# Nanobody variants against a NifU C-terminal domain protein

The target is a NIF system FeS cluster assembly NifU C-terminal domain-containing protein from Candidatus Babeliales, and the sequence shown may be just one domain of it. The binder is a 124-residue nanobody (VHH).

Target sequence: MGLVDNNQLLVQVRQELEQMQPYVQSHGGEIELVCVKDYNVVIRLKGACDTCPLSFYTVTFGLEQRLQKTINPAIRIIVED

Starting binder sequence: QVQLQESGGGLVQAGGSLRLSCAASEHISSIHGFGWFRQAPGKEREFVAAINVKDGRRYYADSVKGRFTISRDNAKRTQYLQMSSLKPEDTAVYYCAALGLFDDGGRKYYENYWGQGTQVTVSS

Structure prediction before any mutation:
Amino acid sequence: MGLVDNNQLLVQVRQELEQMQPYVQSHGGEIELVCVKDYNVVIRLKGACDTCPLSFYTVTFGLEQRLQKTINPAIRIIVED
Amino acid sequence: QVQLQESGGGLVQAGGSLRLSCAASEHISSIHGFGWFRQAPGKEREFVAAINVKDGRRYYADSVKGRFTISRDNAKRTQYLQMSSLKPEDTAVYYCAALGLFDDGGRKYYENYWGQGTQVTVSS
């Protein structure tokens, strides 16, 4: 059961990703939002987030935990290669 | 359904050792990497260790470096966290994590999987 429609969910996800971008960019990375379908948030990781294994693991796992806590526990992150 | 299952947690005295295990379900078709995170009461979940399946490189948080070792078996479906020289501040729920890789006929995707957590308590 979703408390928000897909359009509202997209806005909330975009807002959270924008808050993370300065931190990610300061480490040479970037998060690109591809789409949100149902509770699946599809992203691409670029730069250090794509090429540095520590950044890759910490960003992918950390982002999912953050979105589940701040928006909706049903959210899942899918990273498109 | 359980995608990752941890075992090996428990109560141990300071200076002691524990070995955590995490078995990945066959439903995760390909594993890119494994990780461990932990969460102490009232604190945020924090990174502990990770291992890249392809090249075997291992990564550790500074707080556990030299005391903890992440590893995996040859089948690459089970990972381990060997914890030595344990301290009371290592007390936490430890979560196994895996980053699965799958192909949907045109693109590759990565998907996060989490275990349920196992309690590690280090008494002084």

The site has a helical part and a strand part. Along the helical stretch from P53 to Q65, the target presents L54 and the aromatic side chains F56, Y57 and F61 to the binder's three CDR loops and neighbouring framework. The target's strand through I78, V79 and E80, with D81 just beyond it, runs beside binder residues 107 to 110 of CDR3.

Nothing here is measured in a lab: every structure is computed, and every effect is judged from those predictions. Residues are numbered sequentially along each chain, not by an antibody scheme. Each variant is built on the running best and compared with it.

## L99R and Y110N

Following L99R and Y110N, the complex shows severely impaired predicted binding. In the starting design, the binder's L99 in CDR3 lies against the target's F56, Y57 and F61. Its Y110 rests on the target's F56, V79 and D81 and pairs with V79 through the backbone.

The variant cannot be placed reliably on the target, so there are no new contacts to read. Putting a charge among aromatic rings and removing a large ring could both be costly, but this pair cannot apportion the blame. The starting design remains the running best.

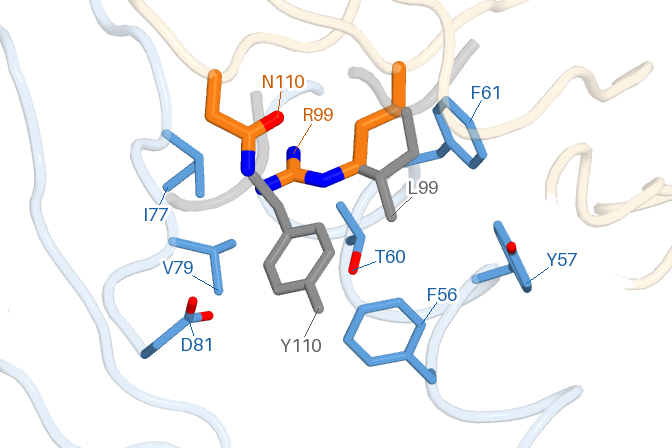
L99R and Y110N near the target's F56, Y57, F61, V79 and D81, with old side chains in gray, new ones in orange and target residues in blue. Only one of the repeated predictions is pictured each time, with dashes for its possible hydrogen bonds; some don't hold up in repeat predictions, and the text doesn't count them.

## Y110Q

Against the running best, the Y110Q variant loses heavily on predicted affinity. A single swap at this position is enough to leave the binding geometry uncertain. Glutamine can form hydrogen bonds, but it lacks the broad, flat surface that tyrosine lays against the target's F56 and V79. The ring probably helps tie the helical and strand parts of the site together, and Y110 stays.

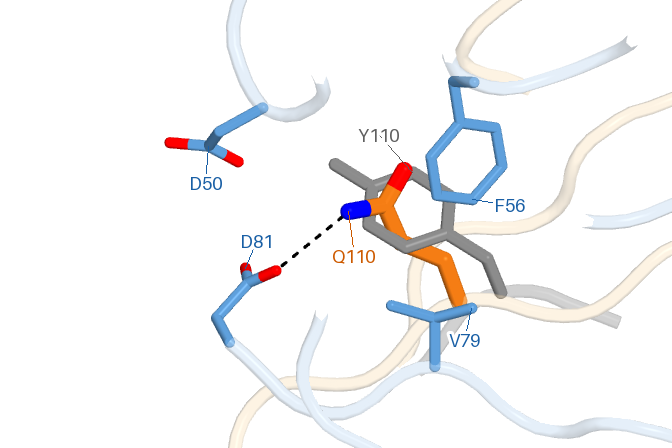
Y110Q beside the target's D50, F56, V79 and D81.

## K108R

Following K108R, the complex with the target is predicted to be more stable. Lysine and arginine at this CDR3 position both lean on the target's D81 and share a backbone hydrogen bond with it. Elsewhere, the binder's H32 loses its packing against the target's Y57.

These contacts do not explain the gain. Arginine keeps the positive charge and spreads it over a wider group, which may suit the acidic end of the target. K108R is carried into the running best.

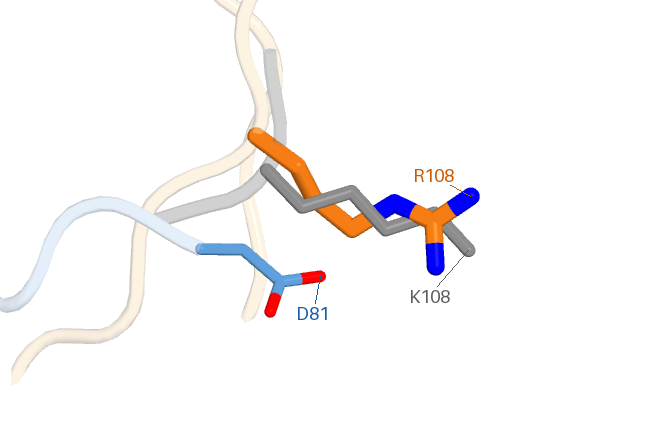
K108R next to the target's D81.

## I51S

With I51S, the binder's modelled hold on the target is neither tighter nor looser to any clear degree. The binder's I51 in CDR2 only grazes the target's Y57, while serine there makes a hydrogen bond to Y57 through its backbone. A new hydrogen bond in a model evidently need not bring a net benefit. The swap is not kept.

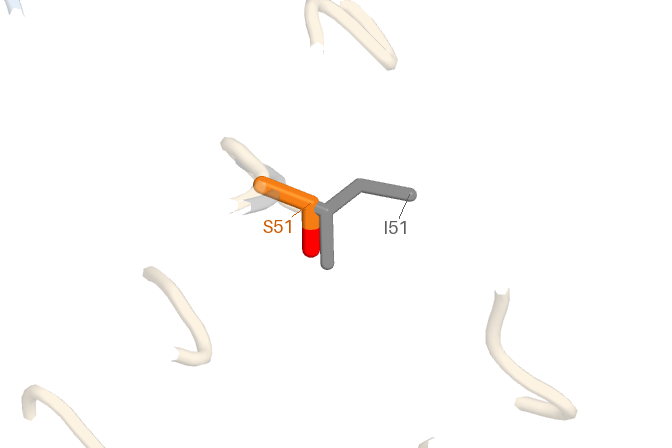
I51S, with no target residue close enough to be drawn.

## R107E

Predicted binding with R107E worsens. The binder's R107 in CDR3 forms a salt bridge with the target's E80, and glutamate replaces that attraction with two negative charges close together. The binder's H32 gains contacts with the target's F56 and Y57, but the design still comes out behind. The charge reversal is the likely cause, and R107 is retained.

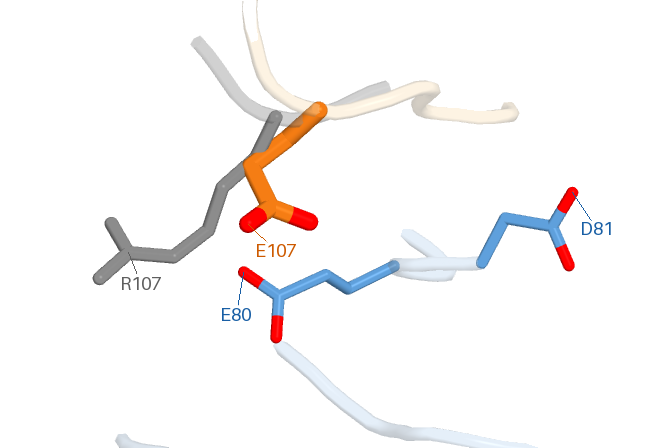
R107E near the target's E80 and D81.

## F34G and Y109L

The variant with F34G and Y109L is expected to leave this binder less able to bind the target. Position 34 in CDR1 has no lasting target contact as either phenylalanine or glycine. In CDR3, Y109 lies across the target's V42, I78 and E80 and hydrogen-bonds to E80.

Leucine still meets I78 and E80 but loses V42 and the hydrogen bond, while the binder's H32 gains a backbone hydrogen bond to the target's Y57. The visible losses are at position 109, though this variant alone cannot separate the swaps. Neither is carried forward from it.

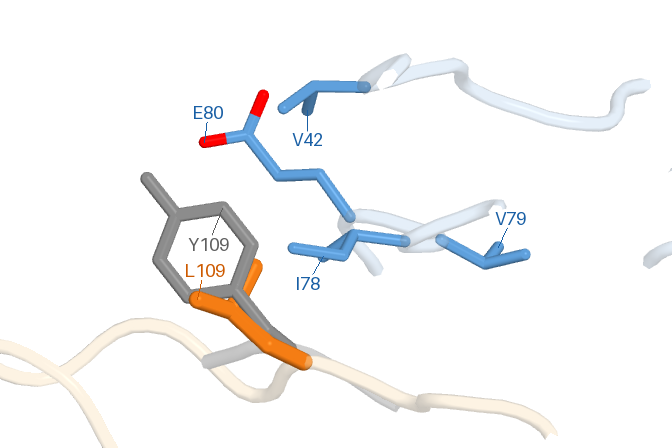
The Y109L swap of this pair, against the target's V42, I78, V79 and E80.

## Y109L

Following Y109L alone, the complex shows impaired binding in the prediction. Leucine again keeps contact with the target's I78 and E80 while giving up V42 and the hydrogen bond to E80. This swap is therefore enough to cause a loss without F34G. Hydrophobic character alone seems insufficient on this strand, where tyrosine offers longer reach, a flat ring and a hydroxyl. Y109 stays.

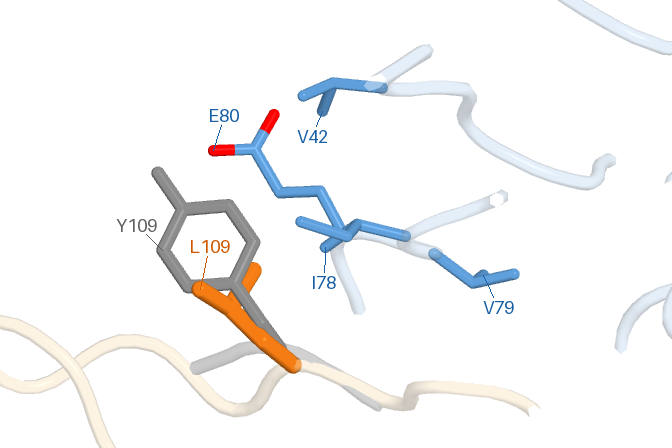
Y109L alongside the target's V42, I78, V79 and E80.

## R107S

Against the running best, the R107S variant loses on computed affinity. Serine is too short and too neutral to replace arginine's salt bridge, and it hardly reaches the target's E80. The binder's F47 also loses contact with the target's T58.

Unlike glutamate, serine introduces no repulsion, so the two results together suggest that the positive side chain is useful in its own right. The running best keeps R107.

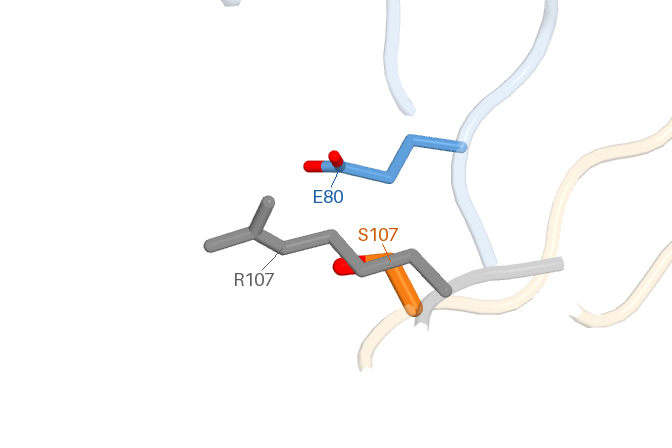
R107S opposite the target's E80.

## F34G and L99I

Following F34G and L99I, the modelled complex is more stable. In the running best, the binder's L99 contacts the target's F56 and Y57. Isoleucine keeps both and also reaches P53, perhaps because branching closer to the backbone fits this hydrophobic surface better.

The binder's F34 has no consistent contact, and G34 only brushes the target's Y57. The pair does not show how much each swap contributes. Both join K108R in the running best.

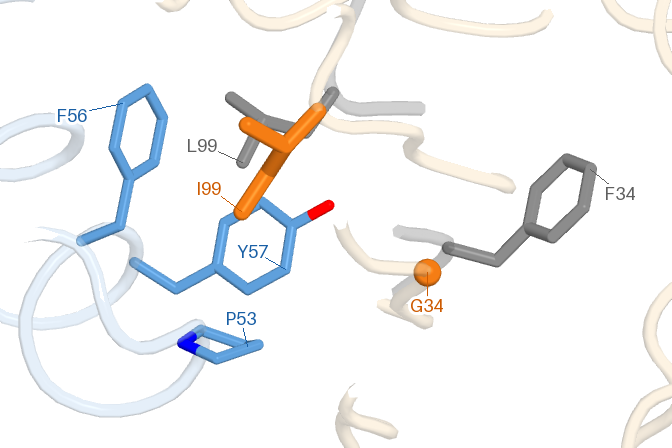
L99I and F34G near the target's P53, F56 and Y57.

## Y109L with G34 and I99 in place

With Y109L on this background, the predicted hold on the target is looser. Both side chains touch the target's I78 and E80, but only tyrosine hydrogen-bonds to E80. A new contact between the binder's Y59 and the target's C52 does not make up the difference.

Here Y109 has no V42 contact to lose, so the preference for tyrosine seems to rest on how its ring and hydroxyl meet the strand. The swap is dropped.

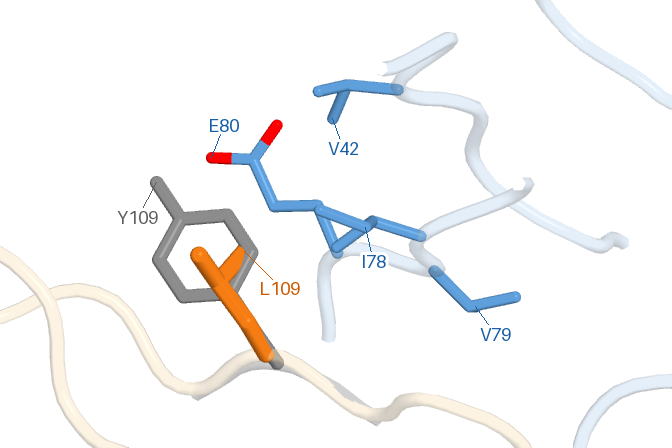
Y109L with the target's V42, I78, V79 and E80.

## I99L

Computed binding with I99L worsens. Restoring leucine keeps the contacts with the target's F56 and Y57 but loses P53, while the binder's F102 picks up the target's I78.

Because G34 stays in place, this reversal isolates position 99 and shows that isoleucine is favored on this background. The two side chains are isomers, so shape is the likely reason. The value of F34G by itself remains open, and the running best keeps G34 and I99.

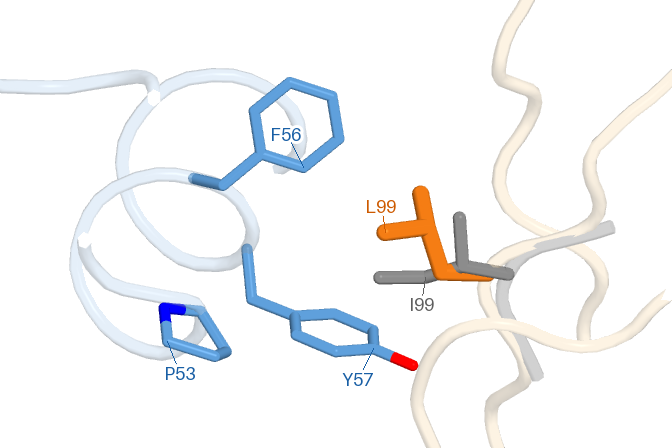
I99L against the target's P53, F56 and Y57.

## Y110K

The Y110K variant is predicted to leave the binder less able to bind the target. Here the binder's Y110 lies against the target's T51, F56, V79 and D81 and hydrogen-bonds to D81. Lysine keeps the F56 contact and the backbone pairing with V79. It also forms salt bridges with the target's D50 and D81 and a hydrogen bond to the D50 backbone.

Elsewhere, the backbones of binder G33 and I99 gain hydrogen bonds to the target's Y57, and binder F102 meets target I78. Still, the ring's packing against T51, V79 and D81 is gone, and exposed charge pairs, which compete with water, may be a poor exchange for it. Y110 is retained.

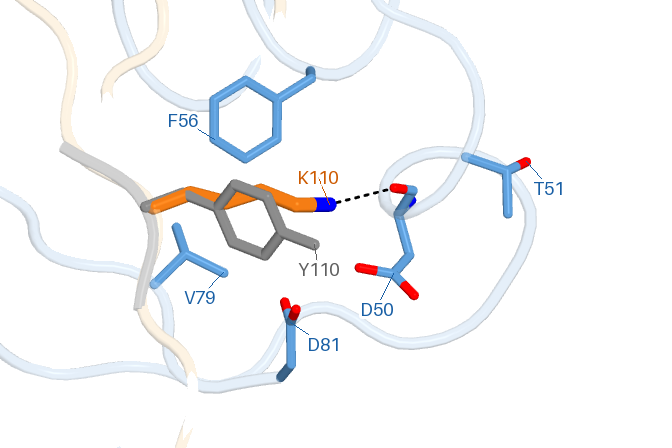
Y110K among the target's D50, T51, F56, V79 and D81.

## G33S

Following G33S, the complex shows improved predicted binding. The binder's G33 in CDR1 only skims the target's P53 and Y57, whereas serine settles against Y57. Nearby, the binder's G35 gains a backbone hydrogen bond to Y57. Binder H32 gains the target's F56, and binder A97 gains the target's F61 as binder R45 loses it.

A small side chain may fill spare room beside Y57 and steady a glycine-rich stretch of the loop. G33S is added to the running best.

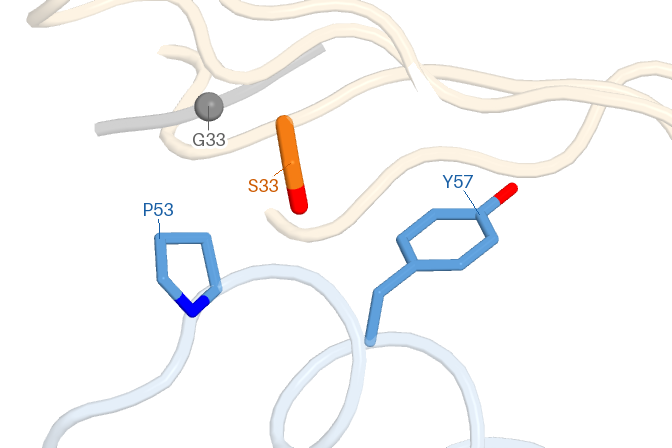
G33S beside the target's P53 and Y57.

## Y109L and Y110R

Against the running best, the variant with Y109L and Y110R loses by a wide margin on predicted affinity. Leucine touches the target's I78 and E80, as Y109 does here. Arginine keeps tyrosine's contacts with the target's F56 and V79, bridges to its D50 and D81, and hydrogen-bonds to the D50 backbone.

The binder shifts on the target, however. Its H32, S33 and F37 lose their packing against the target's F56, Y57 and F61 respectively, and its S33, R45 and A97 form other contacts with Y57 or F61. Removing both rings from the strand seems to unsettle the helical side too. Neither swap is kept.

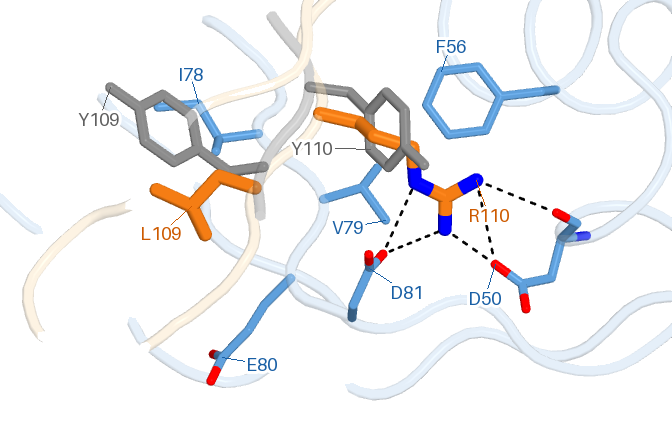
Y110R and Y109L near the target's D50, F56, I78, V79, E80 and D81.

## Y110R

Following Y110R alone, the complex is computed to be less stable. Arginine makes the same salt bridges with the target's D50 and D81, and the same contacts around the target's aromatic residues rearrange. That rearrangement therefore does not require Y109L, although the larger loss with both swaps suggests that leucine adds its own cost.

As with lysine, complementary charge does not seem to replace the fit of the ring. The running best is unchanged.

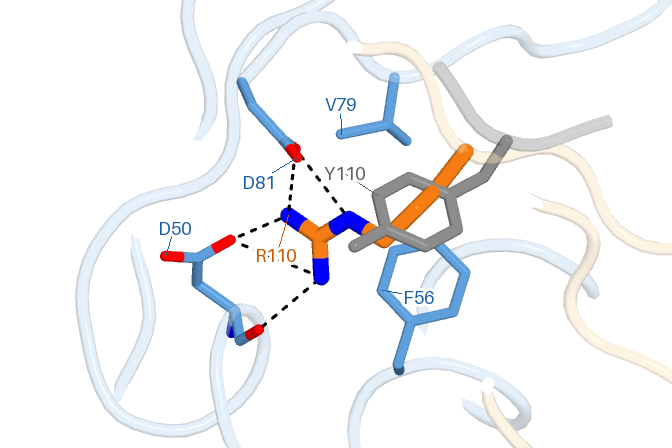
Y110R among the target's D50, F56, V79 and D81.

## Y110R and E111A

With Y110R and E111A together, the expected hold on the target is looser. R110 again reaches the target's D50 and D81, with the same gains and losses on the helical side. The binder's E111 in CDR3 is only marginally in touch with the target's I77, and alanine is just as marginal against I77 and I78.

Removing the neighbouring negative charge does not rescue arginine, and the effect of E111A alone is unknown. Both swaps are set aside.

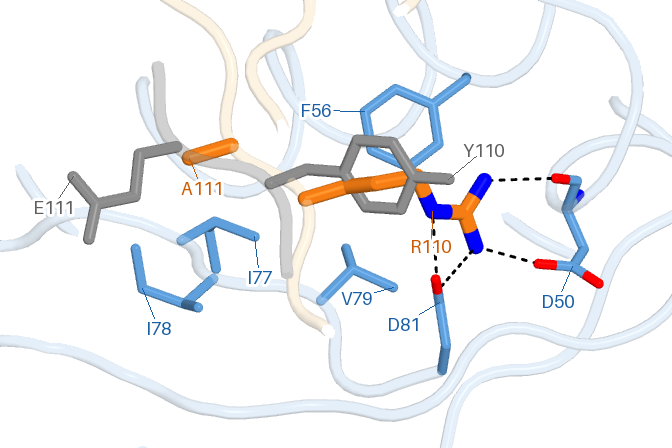
Y110R and E111A near the target's D50, F56, I77, I78, V79 and D81.

## G35D

Modelled binding with G35D worsens. The binder's G35 in CDR1 makes a backbone hydrogen bond to the target's Y57. Aspartate loses that bond and presses against the target's F61 instead.

The binder's F37 and F47 both lose Y57, and its H32 loses the target's F56, although binder Y59 gains Y57. Glycine probably leaves room for the target's tyrosine, whereas aspartate crowds the space and puts a charge among rings. G35 stays.

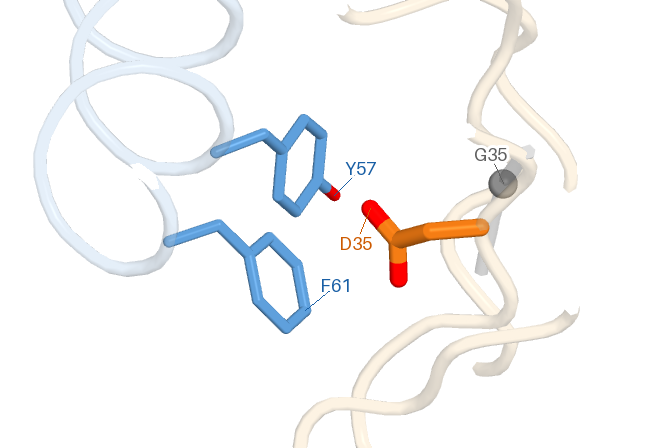
G35D near the target's Y57 and F61.

## A98S

The A98S variant is predicted to leave the binder far less able to bind the target. The binder's A98 in CDR3 lightly touches the target's Y57 and F61, and serine keeps only the faint F61 contact. Binder residues H32, F47 and N52 lose the target's F56, T58 and P53 respectively.

The direct contacts are too slight to explain so large a loss. The added hydroxyl may disturb the base of CDR3, between the interface residues A97 and I99. The swap is not kept.

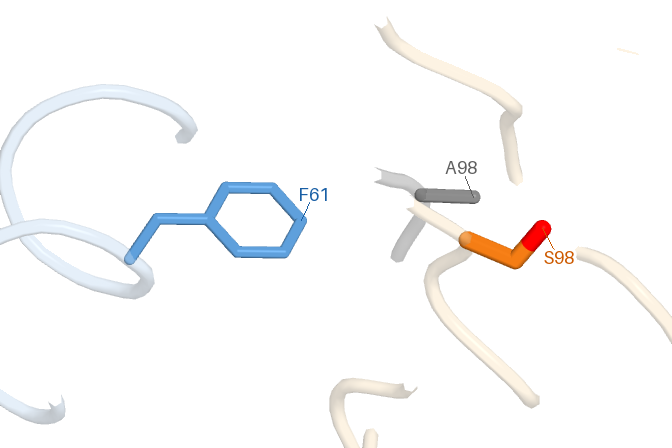
A98S beside the target's F61.

## The best design

The best design overall carries G33S, F34G, L99I and K108R. It is predicted to bind far better than the start, and its interface is modelled with confidence.

Final binder sequence: QVQLQESGGGLVQAGGSLRLSCAASEHISSIHSGGWFRQAPGKEREFVAAINVKDGRRYYADSVKGRFTISRDNAKRTQYLQMSSLKPEDTAVYYCAAIGLFDDGGRRYYENYWGQGTQVTVSS

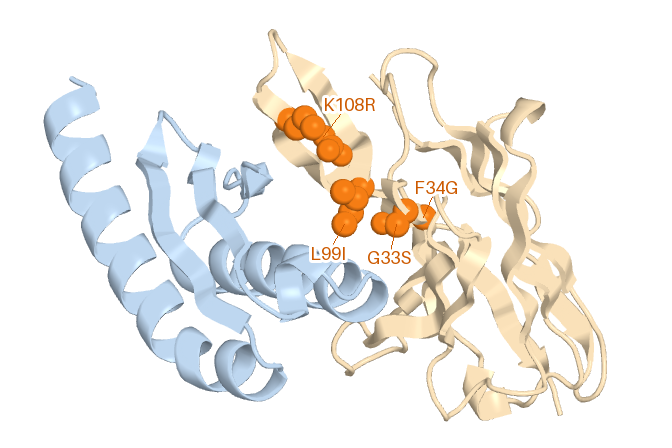
The whole final complex, with the target in pale blue, the binder in pale orange and the side chains that differ from the start as orange spheres.

## What this target wants from a binder

On the helical side, the predictions favor a close, largely hydrophobic fit around the target's F56, Y57 and F61. The binder supplies branched I99 against all three, small S33 against Y57, and G35, whose backbone bonds to Y57. Its F37, F47, Y59, A97, N112 and W114 extend the interface along the helix, and its E44 pairs with the target's K69, though no variant tests these positions.

On the strand side, the predictions favor tyrosines at binder positions 109 and 110, with Y109 over the target's I78 and E80, and Y110 against its F56, V79 and D81. They also favor arginines at 107 and 108, near the target's acidic end. R108 forms a salt bridge with D81 in the final model. R107 has no steady contact there, but both of its replacements fare worse on an earlier background.

The predictions disfavor leucine at binder position 109, aspartate at 35, serine at 98, and glutamate or serine at 107. They also disfavor trading the ring at 110 for a polar or positive side chain, even one that gains salt bridges.